# Mutating a nanobody against actinorhodin polyketide synthase, one design at a time

The target is actinorhodin polyketide synthase, possibly just one domain of it.

Target sequence: MATILSLDKLLALLSESAGEDESIDYTGDILDMEFEALGYDSLAMFNTVNRVERDYGISVGDDIVANAKTPRLLLAEINERLRAVG

Starting nanobody, numbered sequentially along the chain: QVQLVESGGGVVQPGRSLRLSCAASGSIFSIYNEGWYRQAPGKQRELVASINSADGETNYADSVKGRFTISRDNSKNTMYLQMNSLKPEDTAVYYCYAVHRFPFSGGKLIILLYWGQGTQVTVSS

The predicted pose of the binder on its target:
């Protein structure tokens, strides 16, 4: 059974990395909005990716922050790597 | 419920300027981040500019840096996009958006996303 990272979990990690410490609910379709438009900077993104790499024992590469600009793209990249490990 | 209403679009010649406005009304929620997307026919929408409500930090697409300036007037709940030195490739429907974040009872953080209806900007030679 493959482990996957959900949108809700990604947003929770992003909020924690930005100094916010609670679960997230949202309204509206944010999957294709850039993280910058949602208010997350490169530091928050880098910290979130490092947290995923540490917690799940995977490597996604430093270019992912520059290339996966939306939640849909980032989840796709991360989950491809999680499926390969599982 | 927040409503966003854009204005200021129109048809202009290359090299001219336009100022778009995005007026927010309704809701008691605080705007956390806001900005502009644009979409030309047959293309995916593109983030043009954003401004963070807490520290006023601005970000711009490379294609508009130096020509466009985003700002806000907190007393009017209105965001502006000053578009100078307009080019034909700036032709698009421009949409403002706002992201609200607020703590909710039960320890949840709520993200609310709002869009305006769009305003047409046409730059023709």
């Amino acid at each position: 059974m493959a482990t996957i990272l959900s949108l809700d979990k990604l947003l929770a990690l992003l909020s924690e990395s930005a100094g916010e410490d609670e679960s997230i609910d949202y309204t509206g379709d944010i999957l294709d909005m850039e993280f910058e438009a949602l208010g997350y900077d490169s530091l928050a993104m880098f910290n979130t990716v490092n947290r995923v790499e540490r917690d799940y024992g995977i490597s996604v590469g430093d270019d992912i922050v520059a290339n996966a600009k939306t939640p849909r793209l980032l989840l796709a990249e991360i989950n491809e790597r999680l499926r390969a490990v599982g | 419920q927040v409503q966003l209403v854009e204005s200021g679009g129109g048809v202009v010649q290359p090299g001219r300027s336009l100022r778009l406005s995005c007026a927010a009304s309704g809701s008691i929620f605080s705007i956390y981040n806001e900005g502009w997307y644009r979409q030309a026919p047959g293309k995916q929408r593109e983030l043009v500019a954003s401004i963070n409500s807490a520290d006023g930090e601005t970000n711009y697409a490379d294609s508009v840096k130096g020509r466009f300036t985003i700002s806000r007037d907190n007393s009017k709940n209105t965001m502006y996009l000053q578009m100078n030195s307009l080019k034909p490739e700036d032709t698009a429907v421009y949409y403002c958006y706002a992201v609200h974040r607020f703590p909710f009872s039960g320890g949840k953080l709520i993200i609310l996303l709002y869009w305006g209806q769009g305003t047409q900007v046409t730059v023709s030679s």

Structures and binding changes alike were computed, and no measurement has confirmed them.

## 1. I110R

Ile110 sits in CDR3 and only grazed the target's Asp25, while its neighbour Lys108 held a salt bridge to that same aspartate. The mutation put a long, positive side chain there. The I110R variant's engagement with the target was predicted to remain steady, so the incumbent stayed.

Arg110 formed its own salt bridge with Asp25, but Lys108 lost its one. Asn59's hydrogen bond to Glu36 and Leu109's packing on Ile24 went too. Probably one charge pair simply replaced another.

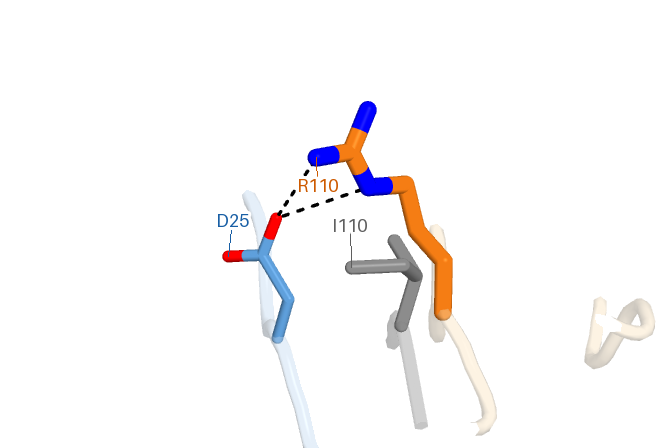
Close-up of I110R beside the target's Asp25, with the old side chain in gray, the new one in orange and the target in blue. Throughout, dashed lines are the polar contacts of just the one model drawn; the text goes by what most predictions agree on, which may be fewer bonds.

## 2. Y97H

Tyr97, also in CDR3, lay against the target's Met33 and Ala37, and its side chain hydrogen-bonded to the backbone of Ala37. Histidine is smaller and more polar. The Y97H variant was predicted to bind the target worse, and it was dropped.

The model did not place His97 reliably, so its contacts can't be read. A likely reason is that histidine suits the greasy Met33 and Ala37 surface less well than tyrosine's larger ring.

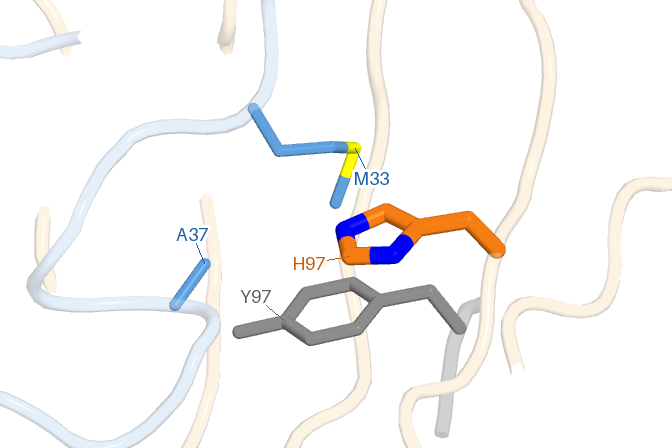
Close-up of Y97H near the target's Met33 and Ala37.

## 3. Y97E, G107E and L109R

This design changed three CDR3 positions. Tyr97 had the contacts just described, and Gly107 sat close to the target's Glu22 and Ser23. Leu109 packed on Ile24 and paired backbone to backbone with Ser23 and Asp25. Looked at all three together. Predicted call: strongly reduces binding. The incumbent was kept.

None of the new side chains had a dependable position. Two added glutamates facing a target surface rich in acids probably hurt, but the three mutations can't be separated here.

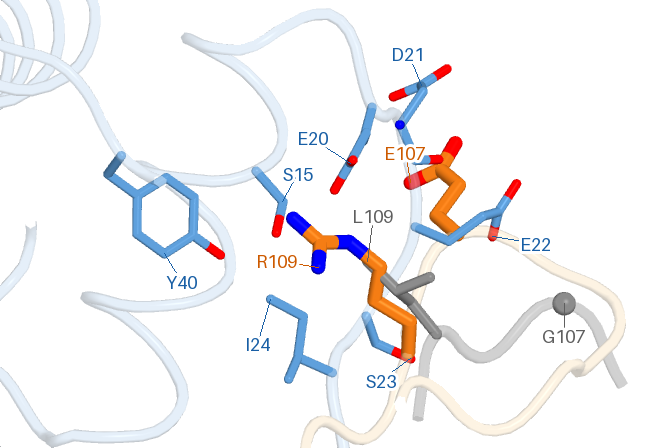
Close-up of L109R and G107E, laid onto the earlier design's pose, near target residues including Glu20, Glu22, Ser23 and Ile24.

## 4. L109G and I111P

Both residues belong to the CDR3 stretch that runs along a target strand. Leu109 packed on Ile24 and paired with Ser23 and Asp25; Ile111 packed on Ile24 and Tyr26 and paired with Asp25 and Thr27. The double variant's engagement with the target was predicted to fade, so neither mutation was carried forward.

Gly109 was left near Asp21 only, and Pro111 made just loose contact with Tyr26 and Ile30. Lys108 also lost its salt bridge with Asp25, while Leu113 gained packing on Asp29. Glycine has no side chain to pack and proline fits poorly in paired strands, which probably explains the drop, though not each mutation's share.

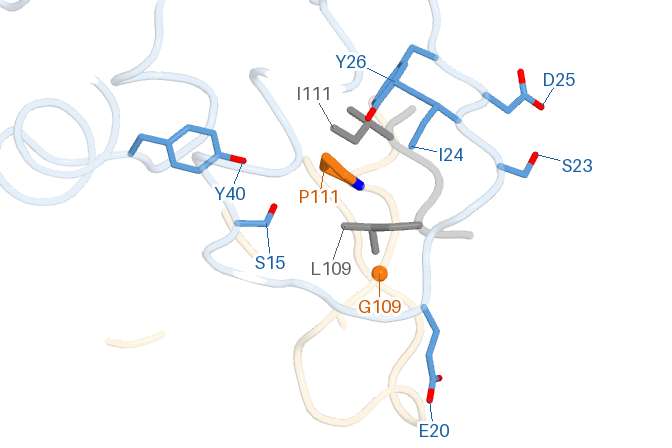
Close-up of I111P and L109G near target residues including Ser23, Ile24, Asp25 and Tyr26.

## 5. L109V, L112I and L113R

Leu109 had its usual packing and pairing, Leu112 packed on the target's Thr27, and Leu113 packed on Met33. Two of these mutations swapped one greasy side chain for another; the third brought in a charge. The triple variant was predicted to bind the target much worse, and the incumbent stood.

No new contacts could be assigned with confidence. Arg113 was the most drastic change, since it set a charge against greasy Met33, so it is the likeliest culprit. The combination doesn't prove it.

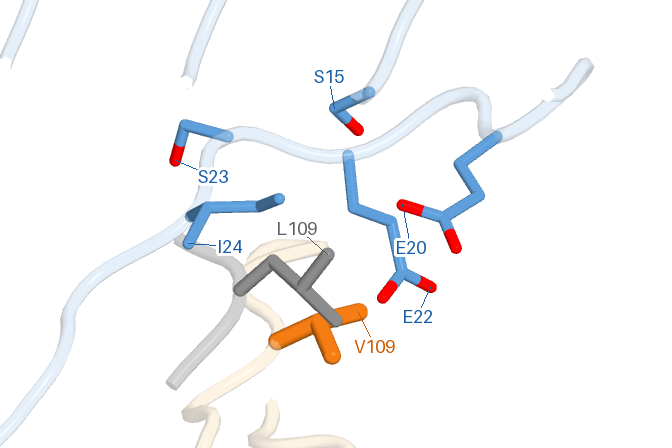
Close-up of L109V near target residues including Glu20, Glu22, Ser23 and Ile24.

## 6. Y97K, R101N and K108D

Tyr97 covered Met33 and Ala37. Arg101 made a salt bridge with the target's Glu20 and hydrogen bonds to Tyr40 and the backbone of Leu38. Lys108 paired with Asp25. Looked at the three mutations as a set. Predicted call: strongly reduces binding. All were discarded.

Again the new side chains had no trustworthy placement. The set removed one positive charge facing an acid and turned another negative, so lost attraction and new repulsion are the probable reasons, without a way to rank the three.

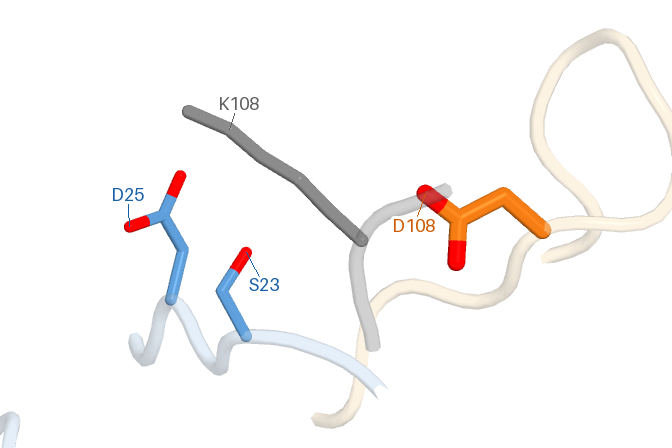
Close-up of K108D, laid onto the earlier design's pose, near the target's Ser23 and Asp25.

## 7. N33R and S50D

Asn33, in CDR1, packed on the target's Gly39, and its side chain hydrogen-bonded to the backbone of Ala37. Ser50, in CDR2, sat near Glu36 without much contact. The N33R and S50D variant's engagement with the target was predicted to fade, and the incumbent was unchanged.

Neither new residue was placed with confidence. Asp50 would bring a negative charge towards Glu36, and Arg33 is far bulkier than asparagine. Either could have contributed.

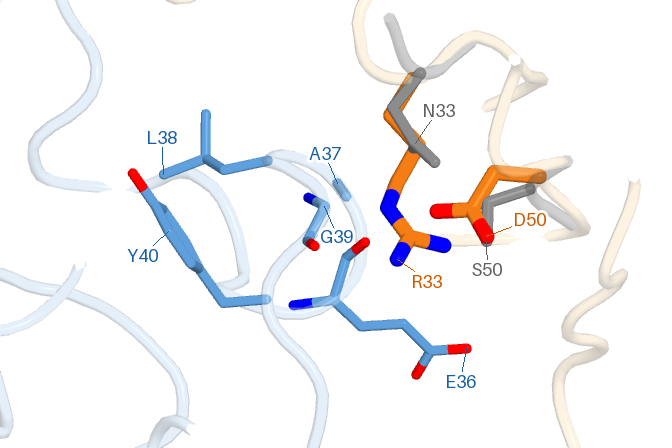
Close-up of N33R and S50D, laid onto the earlier design's pose, near target residues Glu36 to Tyr40.

## 8. F104L and L112S

Phe104, in CDR3, had no steady contact with the target. Leu112 packed on Thr27. The double variant was predicted to bind the target better, so both mutations went into the new incumbent.

Leu104 still touched nothing steadily. Ser112 hydrogen-bonded to Thr27, and neighbouring Leu113 picked up backbone pairing with the same residue. A small polar side chain plausibly suits Thr27 better than a greasy one, but F104L came along and its share is unknown.

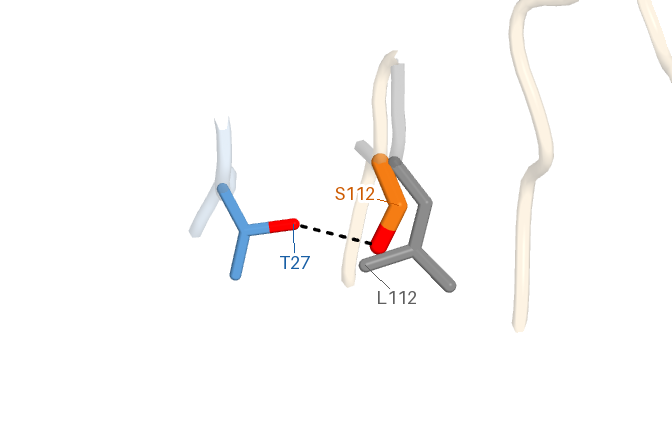
Close-up of L112S beside the target's Thr27.

## 9. Y32S

Tyr32, in CDR1, packed on the target's Gly39, and its side chain hydrogen-bonded to that residue's backbone. Serine is much smaller. Looked at Y32S on its own. Predicted call: enhances binding. It joined the incumbent.

Oddly, Ser32 made no steady contact, and Asn33 lost its hydrogen bonds to the backbones of Glu36 and Ala37. Arg101 did gain one to the backbone of Leu38. On balance the contacts don't explain the improvement, though the mutation was alone, so the predicted gain is its own.

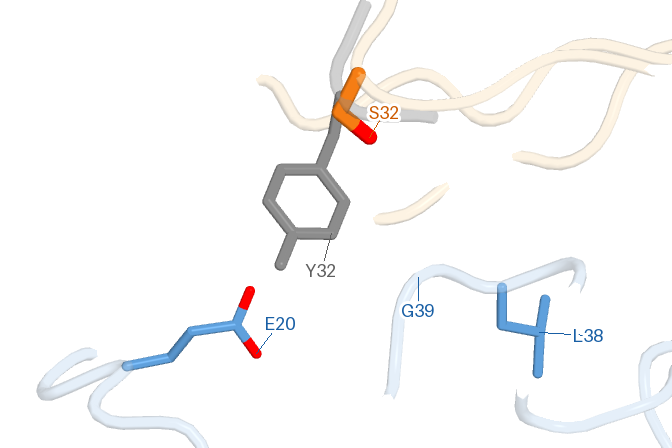
Close-up of Y32S near the target's Glu20, Leu38 and Gly39.

## 10. A54R

Ala54, in CDR2, had no steady contact with the target. The A54R variant's engagement with the target was predicted to remain steady, and the incumbent kept its alanine.

Arg54 found no steady partner either. A charge that meets nothing on the target would be expected to change little.

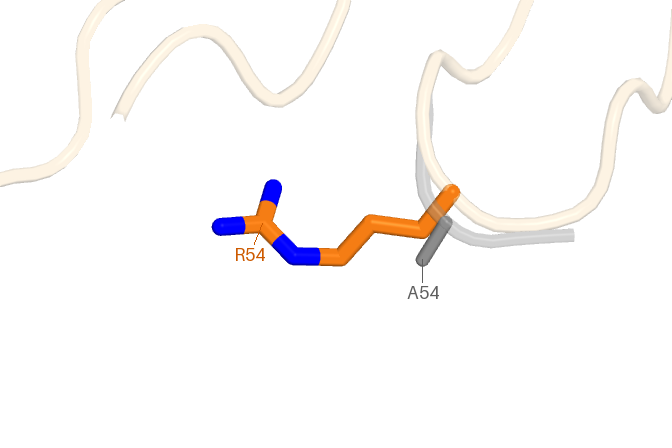
Close-up of A54R, with no target residue close enough to be drawn.

## 11. I110V

In the current incumbent, Ile110 packed on the target's Asp25. Valine is slightly shorter. The I110V variant was predicted to bind the target about as well, so nothing was carried forward.

Val110 came only loosely near Asp25 and Thr27. The change in size was small, which probably accounts for the small effect.

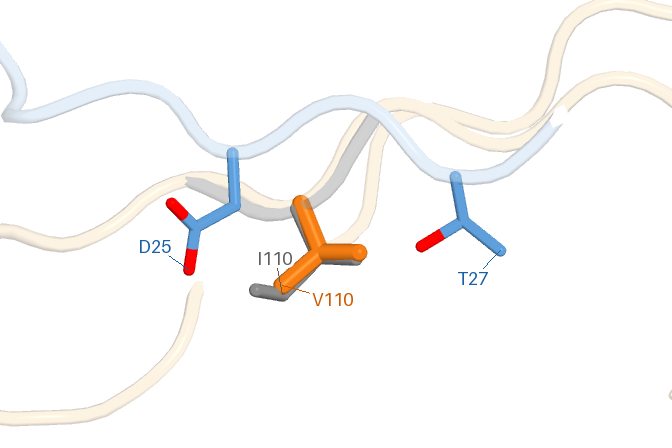
Close-up of I110V near the target's Asp25 and Thr27.

## 12. N33V and S112N

By now Asn33 only skimmed the target's Ala37, Leu38 and Gly39, while Ser112 hydrogen-bonded to Thr27. Looked at the pair together. Predicted call: reduces binding. The incumbent kept Asn33 and Ser112.

Val33 skimmed the same three residues, and Asn112 kept a hydrogen bond to Thr27. Leu113 traded its backbone pairing with Thr27 for packing on Ile30. These shifts give no clear reason for the drop.

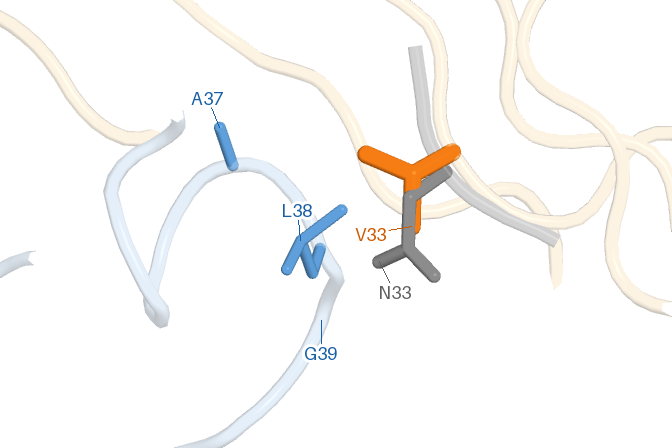
Close-up of N33V near the target's Ala37, Leu38 and Gly39.

## 13. S53V, F102E and P103R

Ser53 in CDR2, and Phe102 and Pro103 in CDR3, all lacked steady contacts with the target. The triple variant's engagement with the target was predicted to intensify, and all three mutations entered the incumbent.

Arg103 formed a salt bridge with the target's Glu22; Val53 and Glu102 still touched nothing steadily. The new pairing of opposite charges is the likeliest source of the gain, but the other two were never tested apart from it.

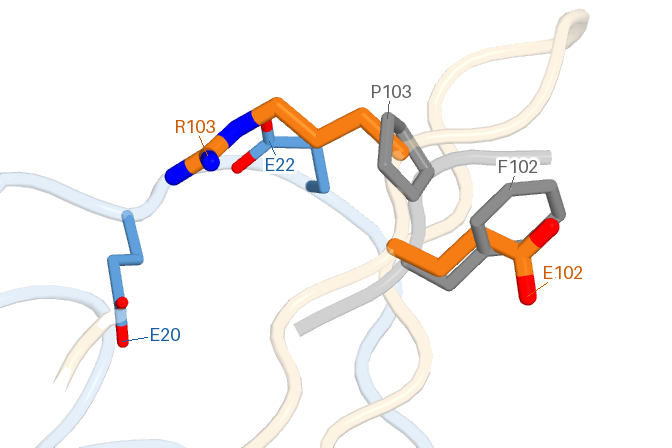
Close-up of P103R and F102E near the target's Glu20 and Glu22.

## 14. G107R and L109F

Gly107 now paired backbone to backbone with the target's Ser23. Leu109 packed on Glu20, Glu22 and Ile24 and paired with Ser23 and Asp25. The double variant was predicted to bind the target worse, so the incumbent held.

Arg107 had no steady contact, despite the acids nearby. Phe109 kept its backbone pairing but packed only on Glu20. Arg103 swapped its salt bridge from Glu22 to Asp21, and Leu113 gained packing on Ile30. The lost pairing at 107 and thinner packing at 109 probably both mattered.

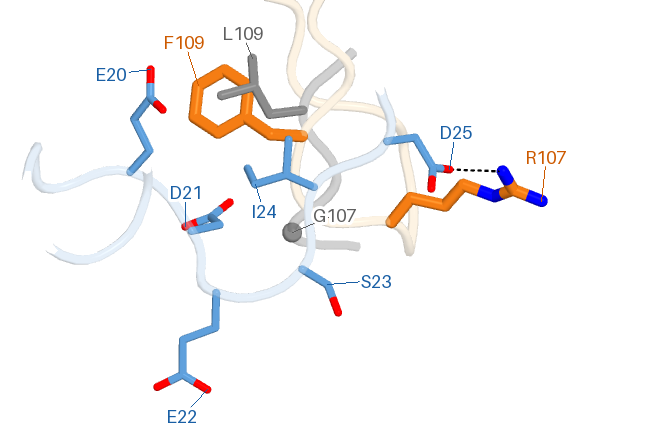
Close-up of L109F and G107R near target residues Glu20 to Asp25.

## 15. N59D and Y97H

Asn59, in CDR2, packed on the target's Glu36 and hydrogen-bonded to it. Tyr97 still covered Met33 and Ala37 and bonded to Ala37's backbone. Looked at both mutations together. Predicted call: reduces binding. Neither was kept.

Asp59 stayed against Glu36, now with like charges facing each other. His97 kept only Met33, and Val99 lost its packing on Leu38, while Leu113 gained Ile30. Repulsion at Glu36 is a probable cause, alongside the polar histidine, which had already been predicted to do worse alone.

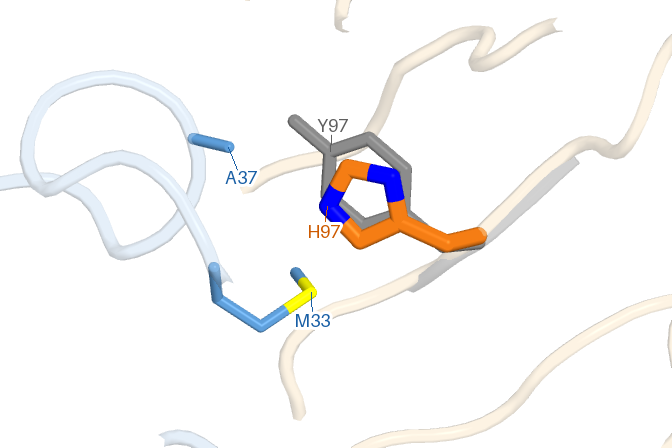
Close-up of Y97H near the target's Met33 and Ala37.

## 16. Y97L

Tyr97 had the same contacts with Met33 and Ala37 as before, and this time leucine replaced it. The Y97L variant's engagement with the target was predicted to remain steady, so tyrosine stayed.

Leu97 packed on Met33 but lost Ala37, including the hydrogen bond. Val99 lost Leu38, and Leu113 gained Ile30. Leucine is still greasy, which probably kept it compatible with Met33.

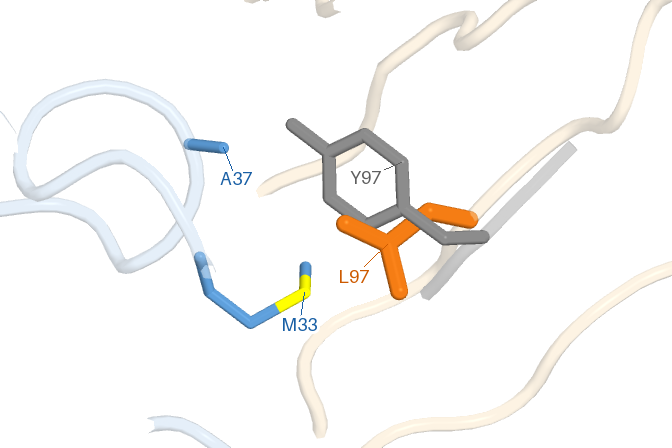
Close-up of Y97L near the target's Met33 and Ala37.

## 17. L113I

Leu113 packed on the target's Met33 and paired backbone to backbone with Thr27. Isoleucine is the same size but branches differently. The L113I variant was predicted to bind the target about as well, and the incumbent kept its leucine.

Ile113 lost the pairing with Thr27, held on to Met33 and added Ile30. The extra greasy contact may have offset the lost pairing.

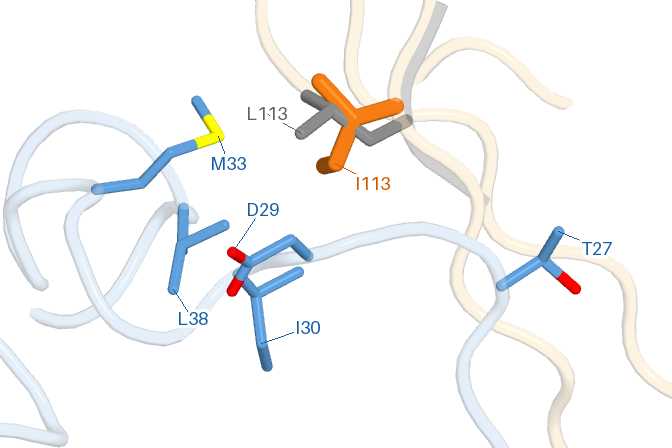
Close-up of L113I near target residues including Thr27, Ile30 and Met33.

## The best design

The last incumbent was the best overall, carrying Y32S, S53V, F102E, P103R, F104L and L112S. It was predicted to bind far better than the starting nanobody, with moderate confidence in its modelled interface.

Final sequence: QVQLVESGGGVVQPGRSLRLSCAASGSIFSISNEGWYRQAPGKQRELVASINVADGETNYADSVKGRFTISRDNSKNTMYLQMNSLKPEDTAVYYCYAVHRERLSGGKLIISLYWGQGTQVTVSS

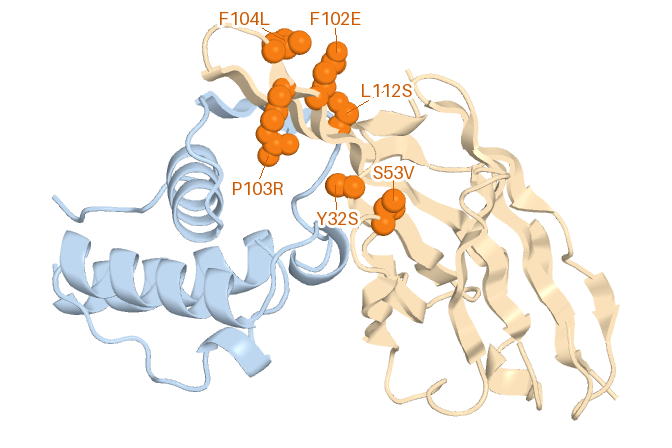
The whole final complex, with the target in pale blue, the binder in pale orange and the side chains that differ from the start as orange spheres.

## What this target wants from a binder

The predictions favor a CDR3 that lies along the target's strand from Ser23 to Thr27. Binder positions 107, 109, 111 and 113 carry that pairing. Glycine served well at 107, and greasy side chains at 109, 111 and 113; leucine and isoleucine were interchangeable at 113. Glycine, proline or charge in this stretch appeared only in combinations that were predicted to do worse. Serine at 112 looked favorable, though it arrived with F104L.

Position 97 faces Met33 and Ala37 and favors a greasy or aromatic side chain. Tyrosine and leucine were predicted to be equivalent, histidine was worse alone, and lysine and glutamate appeared only in much weaker combinations. Framework residues Tyr37, Leu47 and Trp115 cover the same region and were never varied.

The acids Glu20 and Glu22 favor positive partners, here Arg101 and probably Arg103. Placement matters: arginine at 110 brought no predicted gain, and at 107 it found no partner. Avoid acids facing Glu36 or Asp25, since D50, D59 and D108 all featured in weaker combinations. Asn59 suits Glu36 better.

In CDR1, serine was favored over tyrosine at 32, for reasons the contacts don't show. Asparagine at 33 is the safer choice, as both replacements came in weaker pairs. Positions 54 and 110 tolerated what was tried, so they are poor places to look for large gains.